Side chains at the interface of a minibinder and lactate utilization protein A

The target is lactate utilization protein A, or possibly one domain of it, with this sequence: MKVTLFVTCLVDMFETNVGKATVEVLERLGCEIEFPEAQVCCGQPAYNSGHVEAAKEAMKHMIETFEDAEYIVTPSGSCATMFHEYPHVFKDDPKWAKRAQKVADKTYEFTQFIVDVLKVTDVGASLPGIATIHKSCHMTRMLGVKEAPGILLSNVKGLTVRDLPNVQNCCGFGGTFSVKMTPISEQMVDEKVDSVMETGADYLIGADCGCLLNIGGRIERLGKEVKVMHIAEVLNSRS

Its binding site is built from loops and parts of helices and strands, and mixes hydrophobic and charged side chains.

The binder is a helical minibinder of 75 residues, which starts as: GKGMIIRRLNRIIMRTKRALIFGRASRRELRRLQRELRRRIREVRRALRRAPNDEDLQFILMKGENMLRQLNAYL

A model of the two together, with the target as the first chain:
């Protein structure tokens, strides 16, 4: 099964460890991985900022880059969400709306692809310890990806998953303009870190690179001993 | 033009990311990517000096510098 990998994360994120883990898991599941070097930003920042025509140029380029793919897979829930919004963005341009819909129909978030397309619930991972999960609104509310992460994590040998008290679904990064709201964003992240520490977890798991960097950076600065992992890294663990 | 400069740096960024993700590139290939990445970053810096408020150039430069940092740490 041929998978075309999209790893461009929101805002300056180059998560080589996450991309590597994604490839390794999918290859072990029998996938052949393609990586188009022409891929660029999904257009979300420009679109959300009102620079619609510039965003559309990036989106057209992404459509052209990915439209011949059989499956488009990304470890980034926010990027997957953006690809699914492309048909709406082009609703007034029937040619591009149709091409956008074909891309959207082939685009899956990483865990969704494994569970819903590959029909796999146990990838053979092993990671002893206690984990808690940060869930982002783009995965649960916008993509409808609710059960795939939990199903996969429940089959990781030695891993106990504890609920994270849901003070907020936001990680301080999900506000997109955290720089403008830095004091509020820091308070939201500190509340998230406190909630994580209350679980007694060894690991904080998530599926959004931006959220993980923001929370992980704070945990590190506070000297806390919780390891932040993308779910792809967990599923690639064979300890 | 500006578009070409941005496209060239973006392409080498993605090629470098691919090399690090798949982990099959030789040390020699990684050193070649490092030199090319530095070259394309210098091109963007020169363009940015002539247009210091250009947000597209600022953005791609930041992405290029981040990729170079990751490649340097890998090497």
């Amino acid at each position: 099964m041929k998978v075309t990998l999209f790893v461009t994360c929101l805002v300056d994120m180059f998560e080589t460890n996450v991309g590597k883990a994604t490839v390794e898991v999918l290859e072990r599941l029998g996938c052949e991985i393609e990586f188009p070097e022409a891929q660029v930003c999904c257009g979300q920042p420009a679109y959300n900022s009102g620079h619609v025509e510039a965003a559309k140029e990036a989106m057209k380029h992404m459509i052209e880059t990915f439209e011949d793919a059989e499956y488009i897979v990304t470890p980034s829930g926010s990027c997957a969400t953006m690809f699914h919004e492309y048909p709406h963005v082009f609703k007034d341009d029937p040619k591009w709306a149709k091409r956008a819909q074909k891309v959207a129909d082939k685009t899956y978030e990483f865990t969704q692809f494994i569970v819903d397309v590959l029909k796999v619930t146990d990838v053979g991972a092993s990671l002893p310890g206690i984990a808690t999960i940060h869930k982002s609104c783009h995965m649960t509310r916008m993509l409808g990806v609710k059960e795939a992460p939990g199903i996969l994590l429940s089959n990781v040998k030695g891993l106990t998953v504890r609920d994270l008290p849901n003070v907020q679904n936001c990680c301080g990064f999900g506000g997109t303009f955290s720089v403008k709201m830095t004091p509020i964003s820091e308070q939201m992240v500190d509340e998230k870190v406190d909630s994580v520490m209350e679980t007694g977890a060894d690991y904080l798991i998530g599926a959004d690179c931006g959220c993980l960097l923001n929370i992980g950076g704070r945990i590190e600065r506070l000297g806390k001993e919780v390891k932040v992992m993308h779910i792809a890294e967990v599923l690639n663990s064979r300890s | 033009g500006k578009g070409m400069i941005i496209r060239r740096l973006n392409r080498i960024i993605m090629r470098t990311k691919r090399a690090l993700i798949f982990g099959r590139a030789s040390r020699r290939e990684l050193r070649r990517l490092q030199r090319e990445l530095r070259r394309r970053i210098r091109e963007v810096r020169r363009a940015l000096r002539r247009a210091p408020n250009d947000e597209d150039l600022q953005f791609i430069l930041m992405k290029g510098e981040n990729m170079l940092r990751q490649l340097n740490a890998y090497l």

At the start, binder helix 1 lies against the target's hydrophobic V7, V23, I33 and F35 and its acidic E37, while helix 3 meets target F14. All structures here, and all verdicts on whether a mutation helps, harms or preserves binding, are computed rather than measured. Mutations are always in the binder, and each candidate is made from, and compared with, the best design so far.

The first candidate carries R15K and F22P and is predicted to bind far more weakly. In helix 1, R15 forms a salt bridge with target E37, and F22 rests on target V23, I33 and F35. The mutant cannot be placed reliably on the target. Proline lacks a backbone amide hydrogen and probably disrupts the helix, although its effect is not separated from that of R15K. The starting design stays.

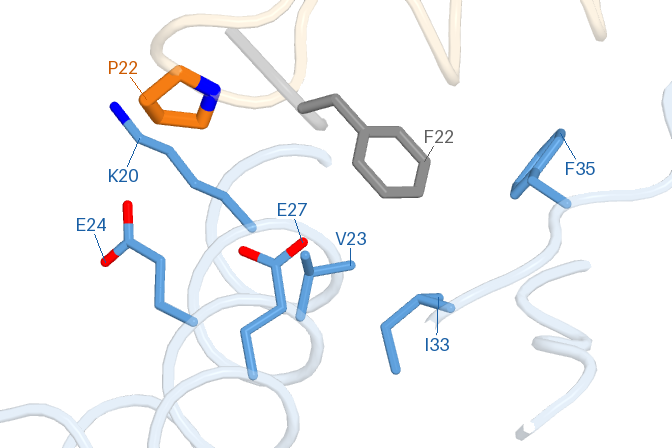
F22P, laid onto the earlier design's pose near target V23, I33 and F35, with the old side chain gray, the new one orange and target residues blue. In every panel, a dashed line is a polar contact in that particular model; only those that persist from model to model count as bonds in the text.

K63Q and Y74E, both in helix 3, are together expected to enhance affinity. Neither original residue holds a steady contact. Now Q63 lies against target M13, and E74 forms a salt bridge with target K20. Pairing that lysine with an acid is a plausible source of the gain, but either mutation could contribute. Both are carried forward.

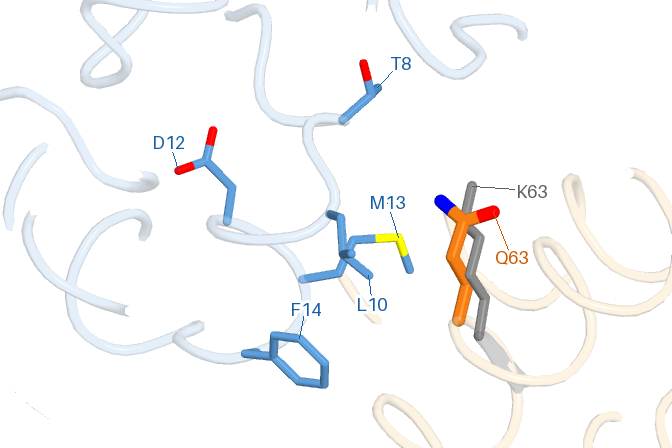
K63Q beside target L10, M13 and F14.

F22L leaves predicted binding about the same. The smaller leucine keeps target V23 but gives up I33 and F35, while other contacts shift around it. The full reach of the ring therefore seems dispensable here. With nothing gained, F22 stays.

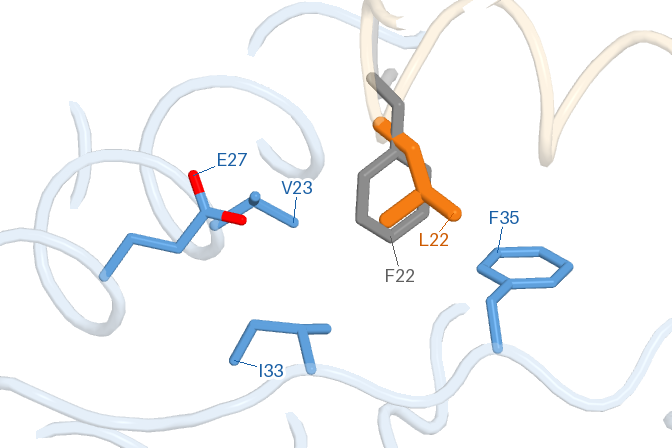
F22L with target V23, I33 and F35.

The next candidate pairs K17N with M67I, and its expected affinity is essentially unchanged. K17, in helix 1, touches target V7, M13 and F35 and hydrogen-bonds to the V7 backbone, whereas asparagine only grazes this patch. Position 67 in helix 3 hardly reaches the target with either residue. Lysine's contacts may be worth little because burying a charge is costly. Neither mutation is kept.

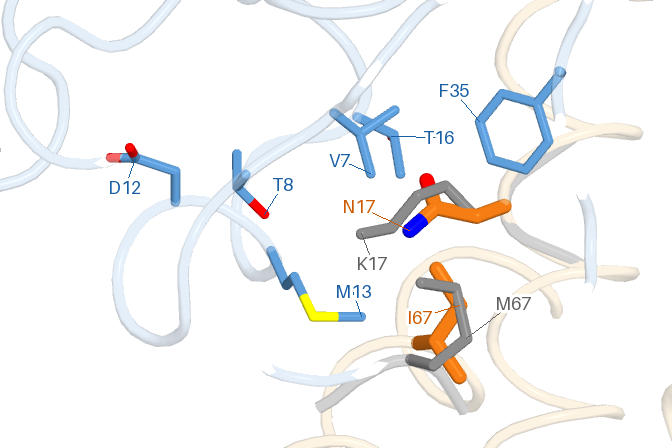
K17N and M67I near target V7, M13, T16 and F35.

With F59W, the binder is predicted to bind about as tightly as before. In helix 3, phenylalanine sits against target L10, C41 and P45, while the larger tryptophan meets target F177 instead. One hydrophobic contact appears to substitute for another, and F59 is retained.

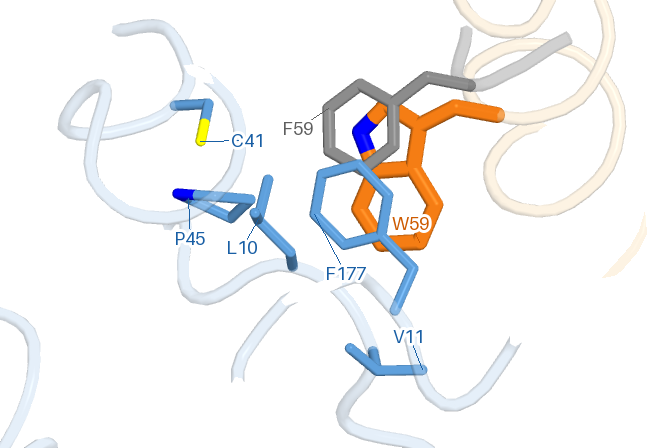
F59W among target L10, C41, P45 and F177.

The K17Y candidate is predicted to bind more tightly. Tyrosine loses lysine's hydrogen bond to target V7, but still lies against V7, M13 and F35 and adds target T16. Nearby, binder I21 gains contact with target K20 and F35. A broad, uncharged ring probably suits this largely hydrophobic patch better than a flexible, charged chain does. This becomes the best design so far.

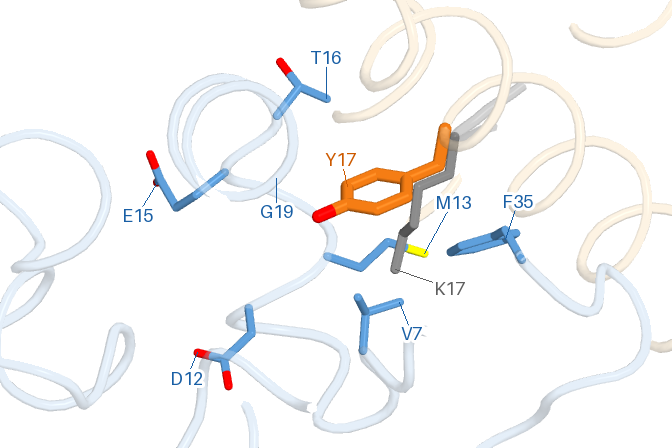
K17Y with target V7, M13, T16 and F35.

E55W and N66M together have little effect on expected affinity. In helix 3, E55 has no steady partner, whereas tryptophan reaches target P45, A46 and F177. Methionine loses the faint contact of N66 with target F14. A larger interface is not automatically a better one, and the pair is set aside.

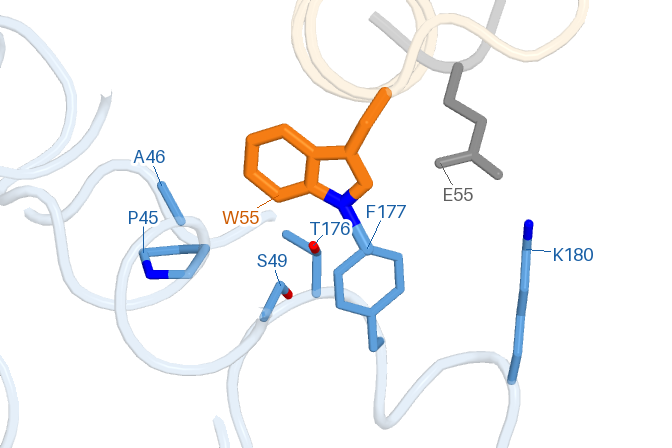
E55W near target P45, A46 and F177.

R11Y is expected to preserve affinity. Arginine and tyrosine both lean on target E37 from helix 1, neither through a salt bridge, which may explain why the charge is dispensable. R11 remains.

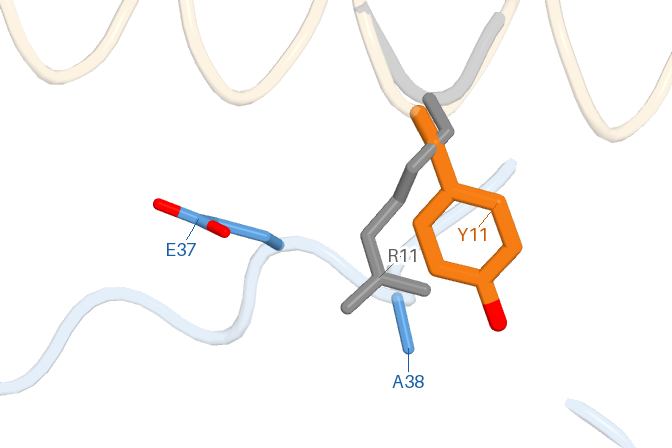
R11Y beside target E37 and A38.

Combining Y17I with R18V is expected to reduce affinity sharply. Isoleucine keeps target V7 and F35 but trades M13 and T16 for F14. Valine, like the arginine before it, touches target F35 and E37. Elsewhere, binder R11 and R15 lose their packing against E37, and binder R24 loses its salt bridge to target E27. Two shorter, beta-branched residues may seat helix 1 differently or destabilize it, though their effects cannot be separated. Both are dropped.

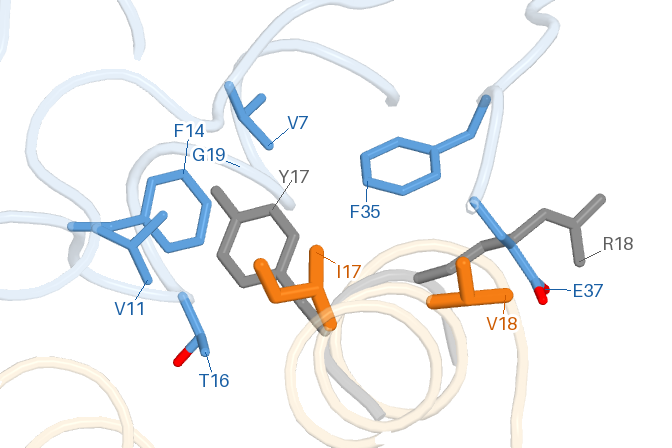
Y17I and R18V with target V7, F14, F35 and E37.

For I13Y with L20E, predicted binding holds level. In helix 1, the tyrosine keeps isoleucine's contact with target M13 and adds a hydrogen bond to its backbone, while glutamate touches target T16 as leucine does. The new bond may merely replace one made to water. Neither mutation is adopted.

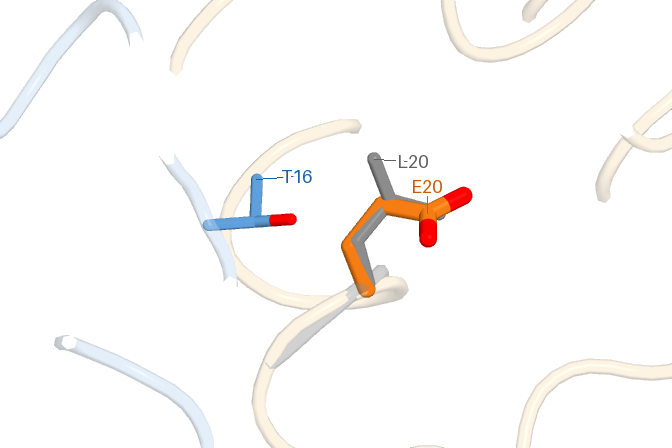
L20E next to target T16.

A candidate with R15Y and F22Y is predicted to bind much more weakly. Y15 still touches target E37 but cannot form arginine's salt bridge, and Y22 keeps target V23 while losing I33 and F35. The bridge from binder R24 to target E27 also disappears. Since F22L sheds the same hydrophobic contacts harmlessly, the lost charge pairs or the added hydroxyl at position 22 are likelier causes. R15 and F22 stay.

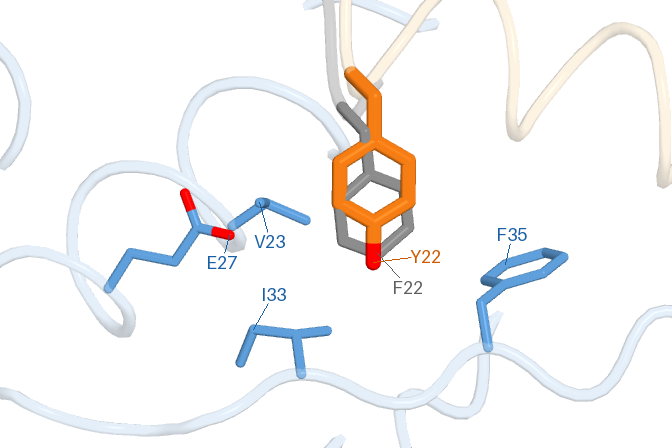
F22Y near target V23, E27, I33 and F35.

N66Y makes no appreciable difference to expected affinity. Where asparagine only brushes target F14, tyrosine packs against it and hydrogen-bonds to the backbone of target F14 and E15. However, binder Q70 loses its bond to the backbone of target T16, perhaps cancelling the benefit. The mutation is not kept.

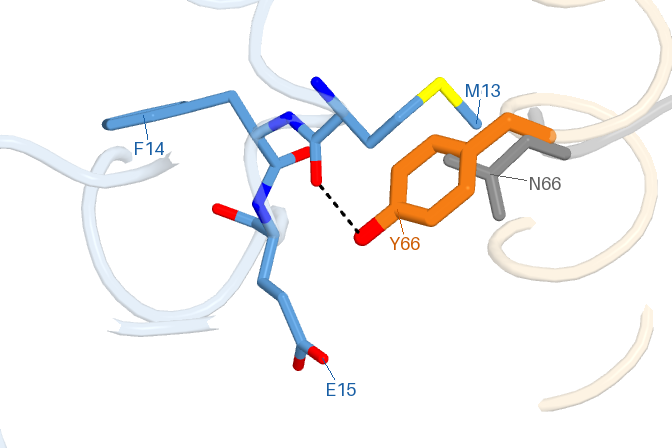
N66Y beside target M13, F14 and E15.

Y17R and F22L together are expected to reduce affinity greatly. Arginine holds target V7 and F35 but loses M13 and T16, and leucine no longer reaches F35. Binder N10 also loses its hydrogen bond to the backbone of target Q39. Because F22L alone is tolerated in an earlier design, suspicion falls mainly on replacing the ring at position 17 with a charged chain. The candidate is discarded.

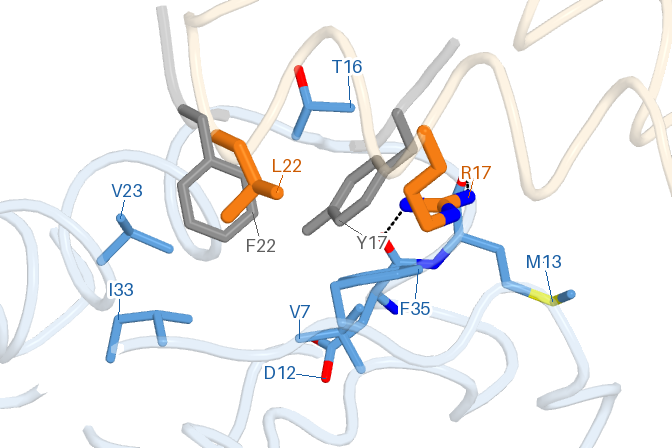
Y17R and F22L among target V7, M13, T16, V23, I33 and F35.

With N66V and Q70R, the binder is predicted to bind about equally well. Valine settles against target F14. Arginine keeps glutamine's hydrogen bond to the F14 backbone and adds packing there, but loses the hydrogen bonds to target T16. The exchange seems even, and the best design so far stands.

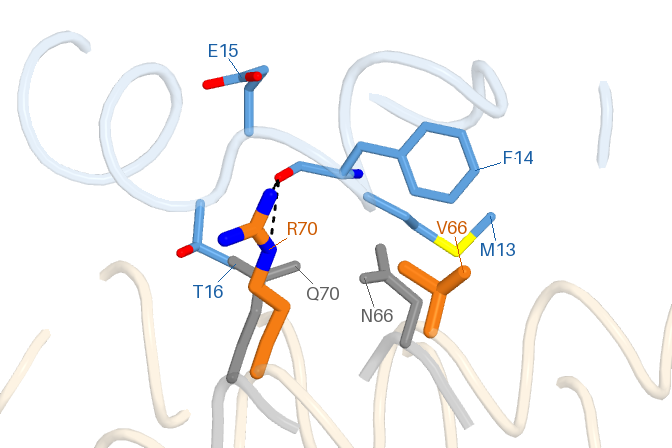
Q70R and N66V with target F14, E15 and T16.

The candidate bearing N10E and Q63N is predicted to bind more weakly. In helix 1, N10 hydrogen-bonds to the backbone of target Q39, whereas glutamate finds no steady partner. At position 63, asparagine makes firmer contact with target L10 than glutamine does. The likelier cause is thus the swap of an amide, which can donate a hydrogen bond, for a carboxylate, which cannot, though neither mutation is tested alone. Both are left behind.

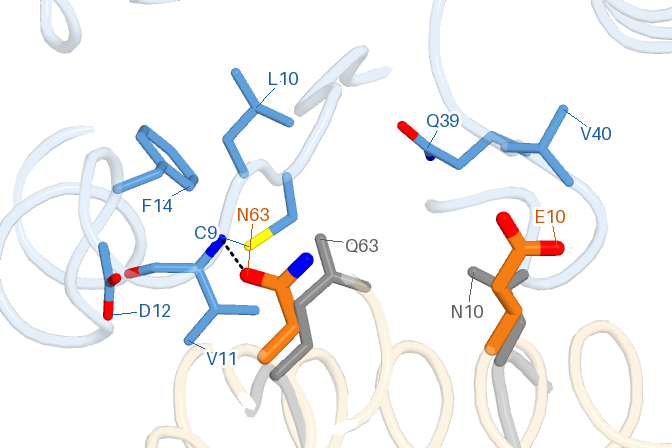
Q63N and N10E near target L10, Q39 and V40.

R18K with L20V is expected to enhance affinity. In helix 1, lysine keeps arginine's contacts with target F35 and E37 and adds a salt bridge to E37. Valine preserves leucine's contact with target T16, and binder Y17 gains target F14. The bridge may help, but R18 also forms it in some poorer candidates, so a better overall fit of the helix may matter too. Both mutations are kept.

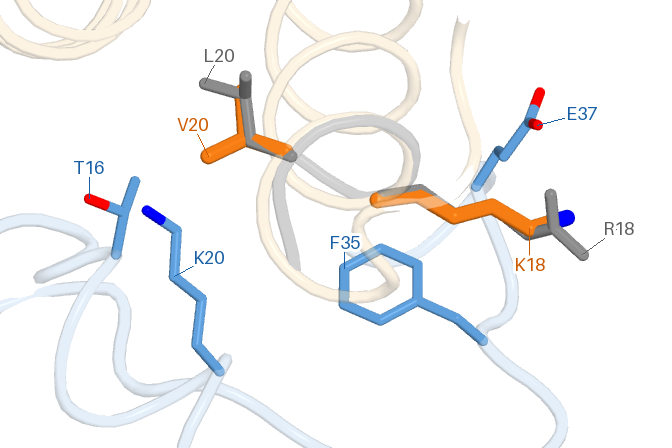
R18K and L20V with target T16, F35 and E37.

This candidate is the best overall. It carries K17Y, R18K, L20V, K63Q and Y74E, has a confidently modelled interface, and is predicted to bind far more tightly than the start. Its sequence is: GKGMIIRRLNRIIMRTYKAVIFGRASRRELRRLQRELRRRIREVRRALRRAPNDEDLQFILMQGENMLRQLNAEL

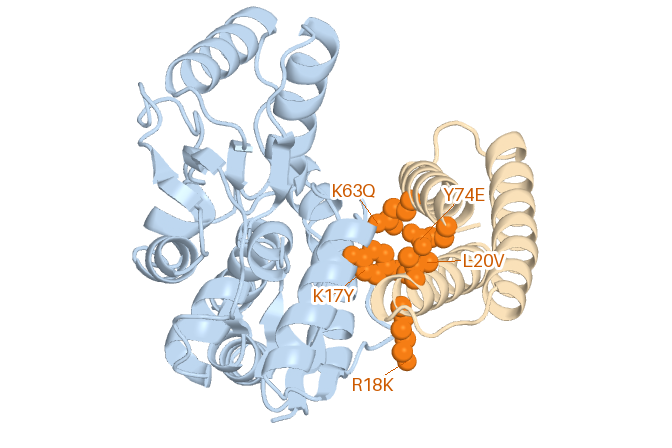
The whole final complex, with the target pale blue, the binder pale orange and the side chains that differ from the start as orange spheres.

Against this target, the predictions favor a helix 1 with a hydrophobic center: tyrosine at binder position 17, against target V7, T16 and F35, flanked by the binder's nonpolar M14, I21 and F22, with leucine tolerated at 22 in an earlier design. Around that center they favor complementary charges, with binder R15 and K18 facing target E37, binder R24 facing target E27, and binder E74 facing target K20. The amides of binder N10 and Q70 bond to the target's backbone, and position 70 also accepts arginine.

The predictions argue against proline within helix 1, against replacing the ring at 17 with a charged or branched side chain, and against an acid at 10 or loss of the positive charge at 15, although each warning rests on paired mutations. Extra bulk at binder positions 55, 59 and 66 can make new contacts but brings no predicted gain in affinity.